# Side-chain replacements in a minibinder against a DUF2384 domain-containing protein

The target was a DUF2384 domain-containing protein from Alphaproteobacteria.

Target sequence: MHGLAEAAQMPFVSEPVCASALLGGKRLLKQAVHDGLDAHQLIAAGLPGEALSYLEGQLTVLDAVAFEKAIGMSVRTLQRRRADPGQPLSVEQSGRVWKFAEILAKATAIMGSQRDAEEWLNEPAIGLNGHKPLDLLTTSAGAELVETLLGQIEYGVYV

Starting binder sequence: SAALELTERLFREYARRGREFTARDVAELIREGFERNGYEPQLRRVLDRFESKFAPDEPVDDDLLIRAVRMVNRFLL

The two are predicted to dock like this:
């Protein structure tokens, strides 16, 4: 039985790579994203509006209201973006969208499916003292709590 | 965290017992972990899913163990 080392590790997934895939990958983003510096450059340039639409279309459980909360954009703002998809998002908007994609990607890896990750985001979480992760994403401090929880699990299983 | 502790226990027992470690053993460790931490409602959910996927006498391999850990994370995080 020589699978112990592999069984002792959760699959590690590059967050920037997986987050970028949720946003349409190289085809839609017009660049490859391999690490945090690439992500910084992408965010600073402003995500294309098409990446926002693509991400929304990737969701399997979270509805439009949940998506609006996750990325901090009202229905009206999203409608305006759909009407002008060539307009890049602001740096602030891009950062929130990117952060949500990262958290979704990490939760997906930890739970084994995007469906489970999406459900978890919208349910009271034991590790977050009964708060829904989705509710915590509305502030940067809350998003840090979610990231810290997920990071503890991902790295703590690594031996 | 409770999920991390249970995950470590599952890996440790798998390493110790190898092919003698079965899905029934995994289910019992999950039960112990959730009960010790007071998460009985979530326990029912995780066990329903786990036992729907794996027969009790099924020997544990790397894939089964990883899938069990992912189920634990889903319901204990």
């Amino acid at each position: 039985m020589h699978g112990l080392a592999e069984a002792a590790q959760m699959p590690f997934v590059s967050e920037p790579v997986c987050a970028s895939a949720l946003l349409g990958g190289k085809r839609l983003l017009k660049q490859a994203v391999h690490d945090g510096l690439d992500a910084h450059q992408l965010i600073a340039a402003g995500l294309p509006g098409e990446a926002l639409s693509y991400l929304e279309g990737q969701l399997t459980v979270l509805d439009a209201v949940a998506f609006e909360k996750a990325i901090g954009m009202s229905v009206r703002t999203l409608q305006r973006r759909r009407a002008d998809p060539g307009q890049p998002l602001s740096v602030e908007q891009s950062g929130r969208v990117w952060k949500f994609a990262e958290i979704l990607a990490k939760a997906t890896a930890i739970m084994g499916s995007q469906r489970d990750a999406e459900e978890w985001l919208n349910e009271p979480a034991i590790g977050l003292n009964g708060h829904k992760p989705l509710d915590l994403l509305t502030t940067s401090a809350g998003a840090e709590l979610v990231e810290t929880l997920l990071g503890q699990i991902e790295y703590g299983v690594y031996v | 965290s409770a999920a991390l502790e249970l995950t470590e226990r599952l890996f440790r027992e798998y390493a110790r017992r190898g092919r003698e470690f079965t899905a029934r053993d995994v289910a019992e460790l999950i039960r112990e972990g959730f009960e010790r931490n007071g998460y009985e409602p979530q326990l029912r959910r995780v066990l329903d899913r786990f036992e729907s996927k794996f027969a009790p006498d099924e020997p544990v391999d790397d894939d089964l163990l990883i899938r069990a850990v992912r189920m634990v994370n889903r319901f204990l995080l």

All structures and binding outcomes described here were computed, not measured.

## Arginine in place of Gln42 and serine in place of Asn73

The starting binder served as the template, the best design so far. Its Gln42, in helix 3, lay against target Ile126, while Asn73, in helix 4, touched target Ile110 and hydrogen-bonded to its backbone.

The double mutant underperformed badly in silico and could not be placed reliably on the target. Serine may have been too short to reach Ile110, but either replacement could have been responsible.

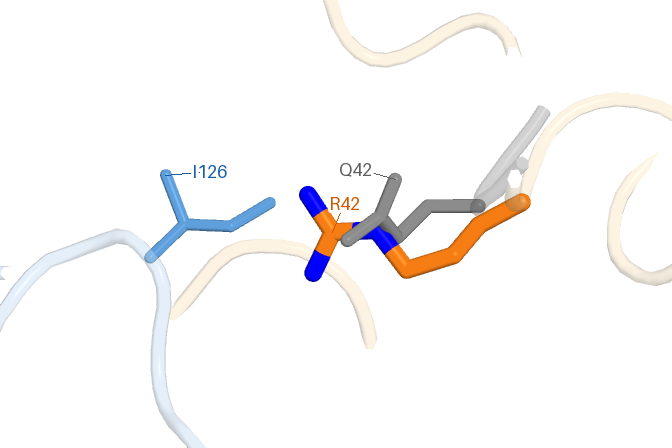
Arginine in place of Gln42, overlaid on the template's pose near target Ile126, with the old side chain gray, the new one orange and target residues blue. Here and below, any dashes link polar atoms that lie close in one sampled model; the text follows the consensus of the predictions, so the two can differ.

## Phenylalanine in place of Leu77

Leu77, the binder's C-terminal residue, nestled among target Met111, Trp120, Leu149 and Ile153. Its backbone hydrogen-bonded to that of target Ile126 and Gly127.

With phenylalanine there, the modelled interface deteriorated sharply, and no dependable pose emerged. This hydrophobic pocket probably suited a branched side chain better than a larger, rigid ring.

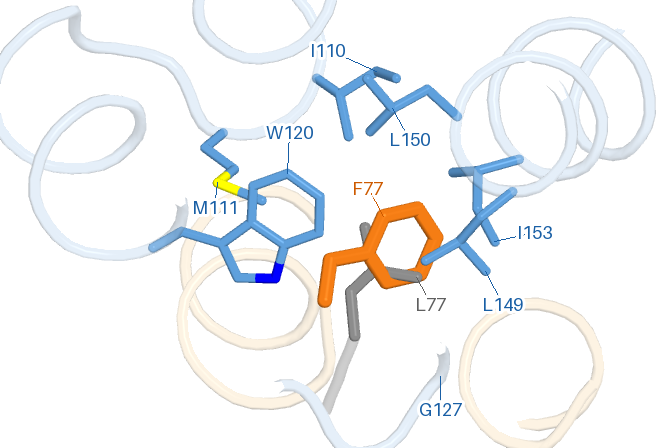
Phenylalanine in place of Leu77, overlaid on the template's pose, with target residues including Met111, Trp120, Leu149 and Ile153.

## Tyrosine in place of Arg70

Binder Arg70, in helix 4, rested on target Met111 and Gly112 without forming a salt bridge.

Tyrosine was predicted to diminish binding greatly, leaving the binder's position uncertain. A stiff ring may have been unable to follow the surface as arginine did.

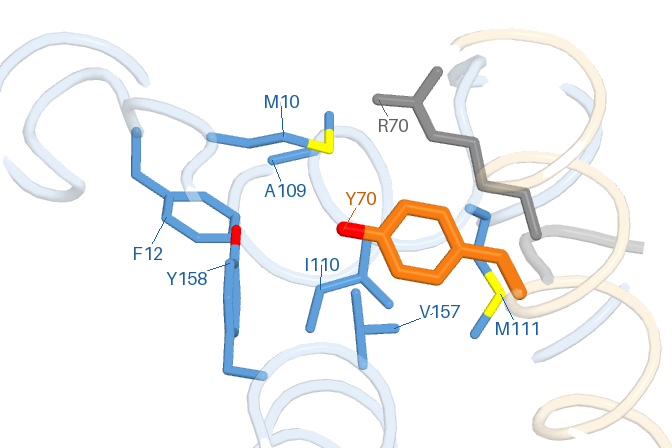
Tyrosine in place of Arg70, with target residues including Met10, Phe12, Ile110 and Met111.

## Valine in place of Leu4 and glutamine in place of Asp62

In binder helix 1, Leu4 touched target Gly156. Asp62, in helix 4, lay against target Ala7 and close to the like charge of target Glu6.

This mutant outperformed the template in silico. Val4 settled against target Gln152 and Ile153, while Gln62 made no persistent contact. Relief of charge repulsion and a better fit for the shorter valine were both plausible, and their contributions could not be separated. Both replacements entered the template.

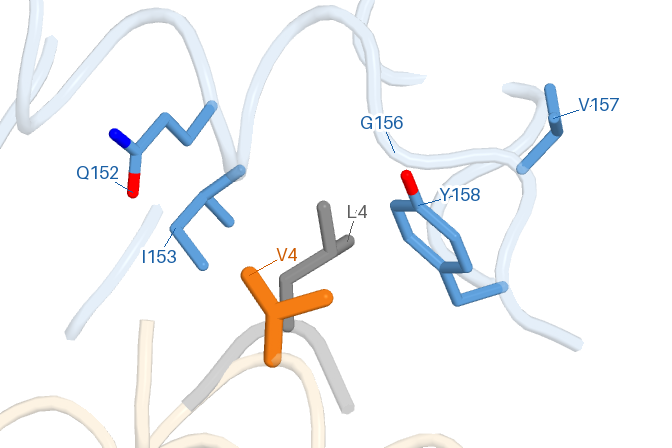
Valine in place of Leu4, with target Gln152, Ile153, Gly156, Val157 and Tyr158.

## Valine in place of Ile66 and glutamine in place of Arg74

Both positions lay in binder helix 4. Ile66 had no lasting target contact, whereas Arg74 pressed against target Met111, Asp116 and Trp120 and formed salt bridges with Asp116, Glu119 and Glu123.

Predicted binding diminished steeply, and the mutant found no reliable pose. Removing the positive charge facing that acidic cluster was the likelier cause, although valine could have contributed.

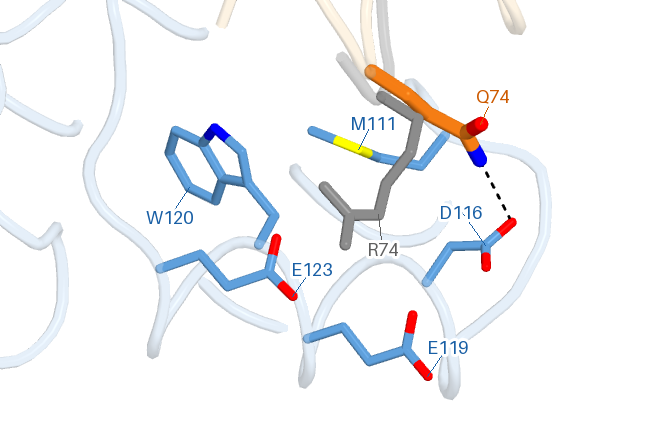
Glutamine in place of Arg74, with target Met111, Asp116, Glu119, Trp120 and Glu123.

## Histidine in place of Val4 and aspartate in place of Gln42

The template's Val4 touched target Gln152 and Ile153, and its Gln42 touched target Ile126.

Together, the replacements made the modelled interface deteriorate severely. The binder shifted, with His4 meeting target Val159 and Asp42 holding no regular contact. Binder Arg70 left Met111 and Gly112, and Asn73 moved its hydrogen bond from the backbone of Ile110 to that of Ile153. Either histidine's bulk or a negative charge near the target's acidic patch might have displaced the binder.

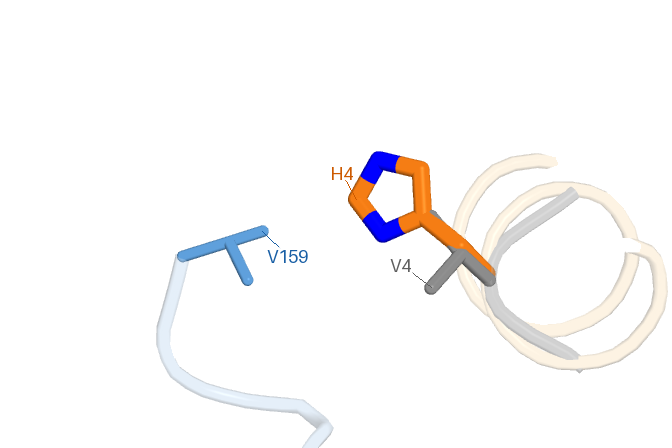
Histidine in place of Val4 near target Val159, with the template overlaid on the mutant's pose.

## Glutamine in place of Glu8

Glu8, in binder helix 1, had no consistent partner on the target.

The mutant underperformed in silico, even though Gln8 hydrogen-bonded to the backbone of target Gly156 and binder Phe11, Tyr14 and Gln62 gained contact with target Ala8. These added contacts did not explain the decline.

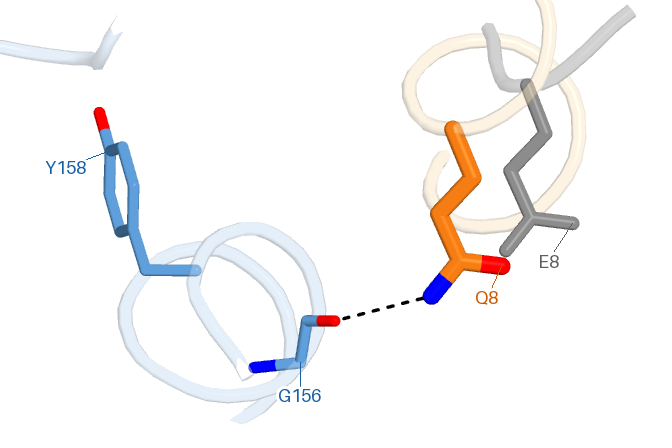
Glutamine in place of Glu8, with target Gly156 and Tyr158.

## Leucine in place of Glu8 and glutamine in place of Arg74

This mutant changed both the binder's unpartnered Glu8 and its Arg74, which bridged target Asp116, Glu119 and Glu123.

The pair was predicted to diminish binding drastically, and no trustworthy pose was found. Glutamine at 74 had now accompanied a large decline with different partners, pointing toward the lost arginine without clearing Leu8.

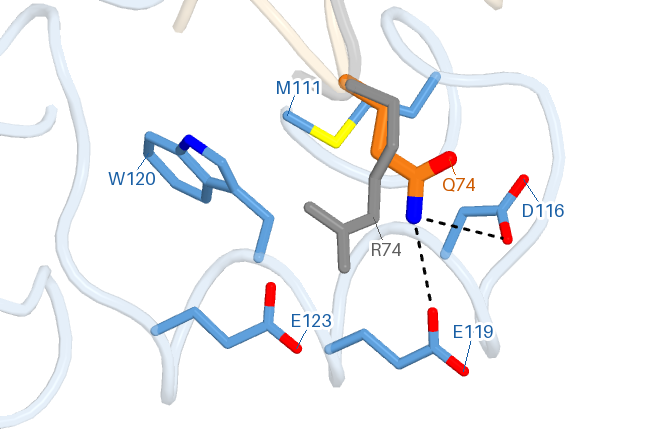
Glutamine in place of Arg74, beside target Asp116, Glu119 and Glu123, along with Met111 and Trp120.

## Methionine in place of Arg74

Here the only replacement was at binder Arg74, which combined salt bridges with packing against target Met111 and Trp120.

In silico, the mutant underperformed by a wide margin. Met74 still touched Met111 and Trp120, but its position no longer supplied salt bridges, and the pose shifted. Binder Lys53 paired with Asp116, while Gln42 and Arg70 lost their earlier contacts. Hydrophobic packing alone was apparently insufficient, suggesting that arginine's charged tip helped hold the binder in place.

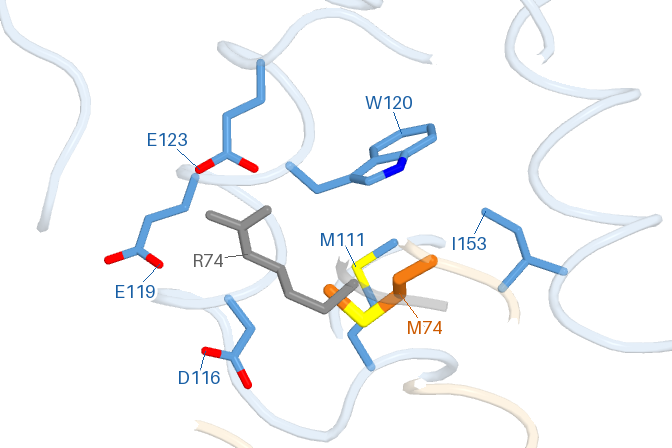
Methionine in place of Arg74, with target Met111, Asp116, Glu119, Trp120, Glu123 and Ile153.

## Tyrosine in place of Arg45

From binder helix 3, Arg45 formed a salt bridge with Glu123 in a target loop.

The modelled interface deteriorated greatly. Tyr45 hydrogen-bonded to target Glu119, and binder Arg49 gained a salt bridge to the same residue. The binder moved, pulling Gln42 off Ile126 and Arg70 off Met111 and Gly112. A neutral hydrogen bond seemed a poor substitute for the original charge pair.

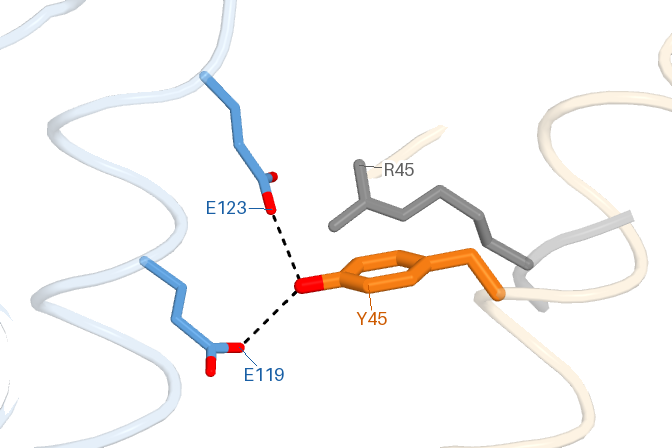
Tyrosine in place of Arg45, with target Glu119 and Glu123.

## Lysine in place of Arg70

This replacement preserved the positive charge of binder Arg70, which lay across target Met111 and Gly112.

A large drop in predicted binding followed. Lys70 kept those contacts and added target Ile110, so the contacts offered no explanation. Considered alongside tyrosine, lysine suggested that arginine's particular combination of reach and a flat, charged tip mattered.

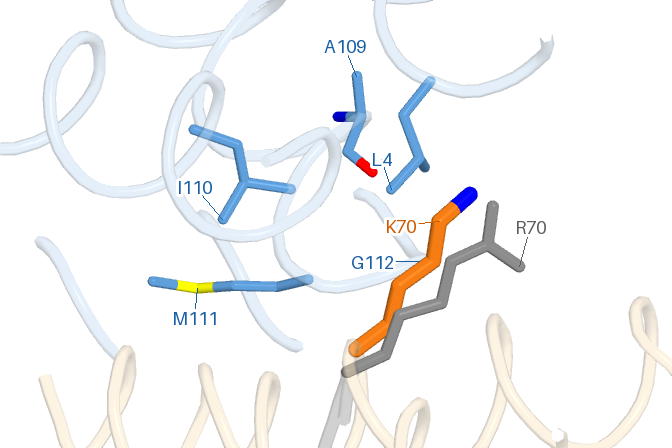
Lysine in place of Arg70, with target Leu4, Ala109, Ile110, Met111 and Gly112.

## Leucine in place of Asn73

Binder Asn73, in helix 4, touched target Ile110 and hydrogen-bonded to its backbone.

Leucine was predicted to boost binding. It gave up the hydrogen bond but kept Ile110 and reached target Ile153, Val157 and Tyr158. Elsewhere, binder Gln42 lost contact with Ile126, and Leu77 with Leu149. Filling this hydrophobic patch with a nonpolar side chain probably outweighed those losses. Leu73 joined Val4 and Gln62 in the template.

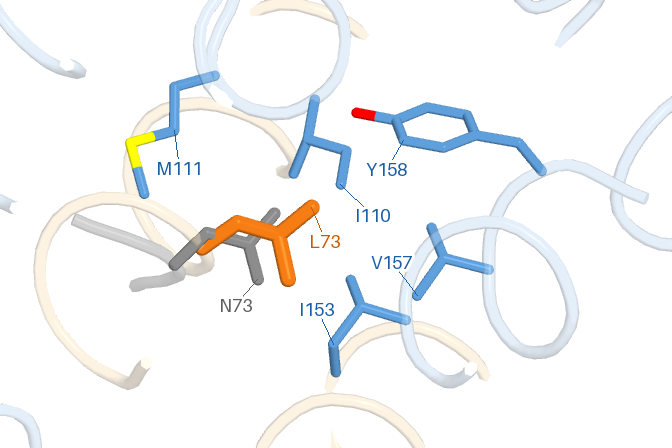
Leucine in place of Asn73, with target Ile110, Met111, Ile153, Val157 and Tyr158.

## Glutamate in place of Tyr14 and threonine in place of Gln62

Binder Tyr14, in helix 1, only grazed target Ala7, and Gln62 brushed target Ala7, Ala8 and Gln9.

The modelled interface deteriorated. Glu14 held no lasting contact, and Thr62 just skimmed Ala7. Binder Gln42 regained Ile126, but Val4 lost a contact with target Gly156. Thinner coverage of the target's N-terminal region might have mattered, though neither replacement could be singled out.

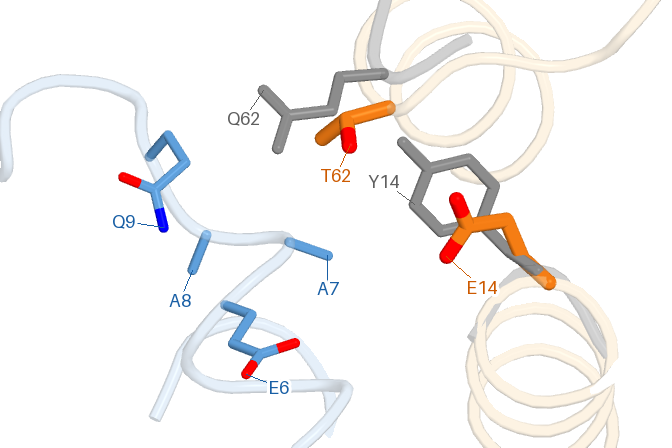
Threonine in place of Gln62 and glutamate in place of Tyr14, with target Glu6, Ala7, Ala8 and Gln9.

## Tryptophan in place of Tyr14 and histidine in place of Arg74

The template's Tyr14 made glancing contact with target Ala7, while its Arg74 engaged the acidic cluster, Met111 and Trp120.

This mutant heavily underperformed in silico and yielded no convincing pose. Histidine, shorter than arginine and mostly neutral, probably could not sustain the salt bridges. Tryptophan's own effect remained unknown.

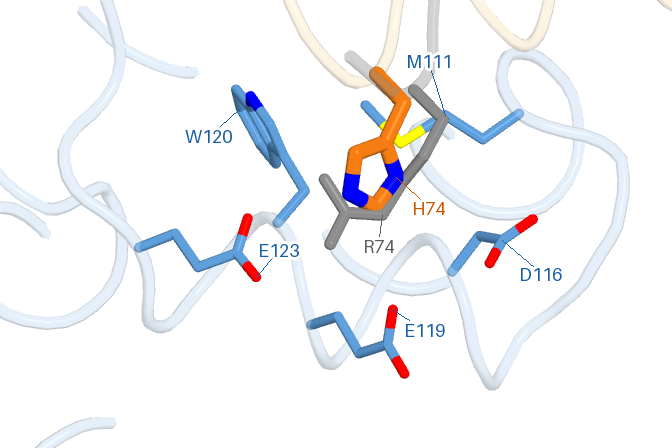
Histidine in place of Arg74, with target Met111, Asp116, Glu119, Trp120 and Glu123.

## Lysine in place of Arg49 and phenylalanine in place of Ile66

Arg49, in binder helix 3, formed a salt bridge with target Asp116. In this template, Ile66 rested against target Ala8 and Met10.

Binding was predicted to diminish substantially. Lys49 kept the bridge, and Phe66 touched Ala8 and Gln9 instead of Ala8 and Met10. Binder Arg74 lost its bridge to Asp116 while gaining packing against Glu119. Either replacement might have disturbed the charge network.

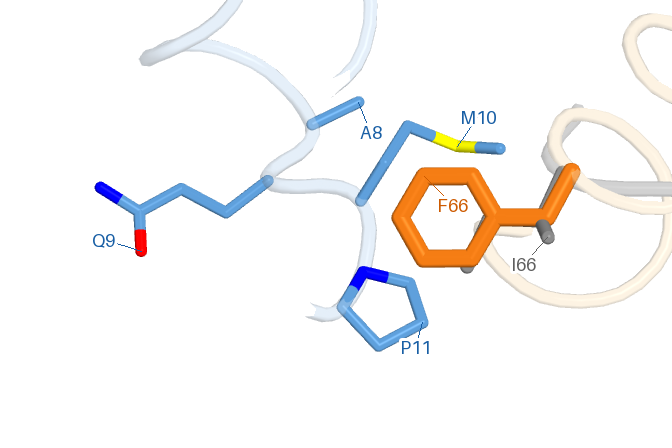
Phenylalanine in place of Ile66, with target Ala8, Gln9, Met10 and Pro11.

## Tyrosine in place of Ala3 and glutamate in place of Tyr39

Ala3, in binder helix 1, made faint contact with target Ile153. Tyr39, in a binder loop, leaned on target Ile126.

The modelled interface deteriorated profoundly, leaving no credible pose. Glutamate would be a poor partner for nonpolar Ile126, and tyrosine at position 3 might have caused crowding, but neither was tested alone.

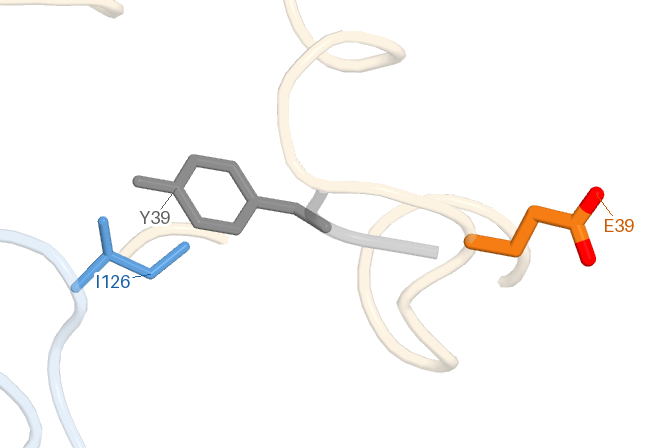
Glutamate in place of Tyr39, overlaid on the template's pose near target Ile126.

## The resulting design

The best design carried valine in place of Leu4, glutamine in place of Asp62 and leucine in place of Asn73. It far outperformed the starting binder in silico, and its interface was predicted with confidence.

Final binder sequence: SAAVELTERLFREYARRGREFTARDVAELIREGFERNGYEPQLRRVLDRFESKFAPDEPVDQDLLIRAVRMVLRFLL

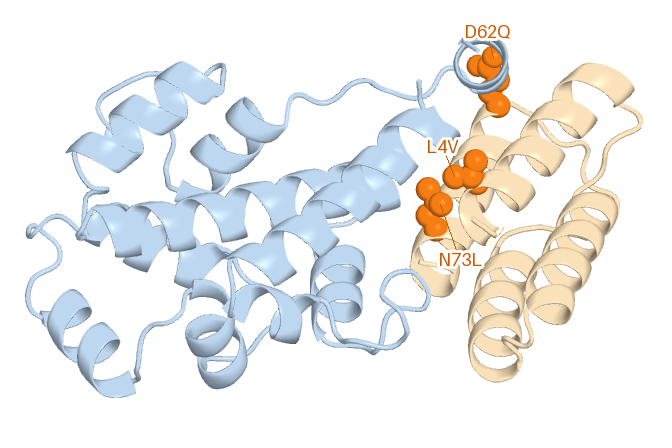
The whole final complex, with the target pale blue, the binder pale orange and side chains that differ from the start as orange spheres.

## What this target wants from a binder

The predictions favored a hydrophobic center supplied by the end of binder helix 4. Leucine at 73 covered target Ile110, Ile153, Val157 and Tyr158. Leucine at 77 fitted against Trp120 and Ile153 while its backbone bonded to Ile126 and Gly127.

Beside this center, the models favored positive charge facing the target's acidic cluster. Binder Arg74 bridged Asp116, Glu119 and Glu123, supported by Arg45 at Glu123 and Arg49 at Asp116. Position 70 also preferred arginine, lying over Met111 and Gly112, to lysine or tyrosine.

At the edges, binder Tyr39 covered target Ile126, Val4 and Thr7 met Gly156 and Val157, and Glu8, Phe11 and Ile66 touched the target's N-terminal region. Valine at 4 and a neutral glutamine at 62 were favored as a pair.

The predictions argued against removing the charge at 45 or 74, placing aromatic rings at 70 or 77, and exchanging Glu8 for glutamine. Neither an extra hydrogen bond nor a conserved charge was enough to ensure a better modelled interface.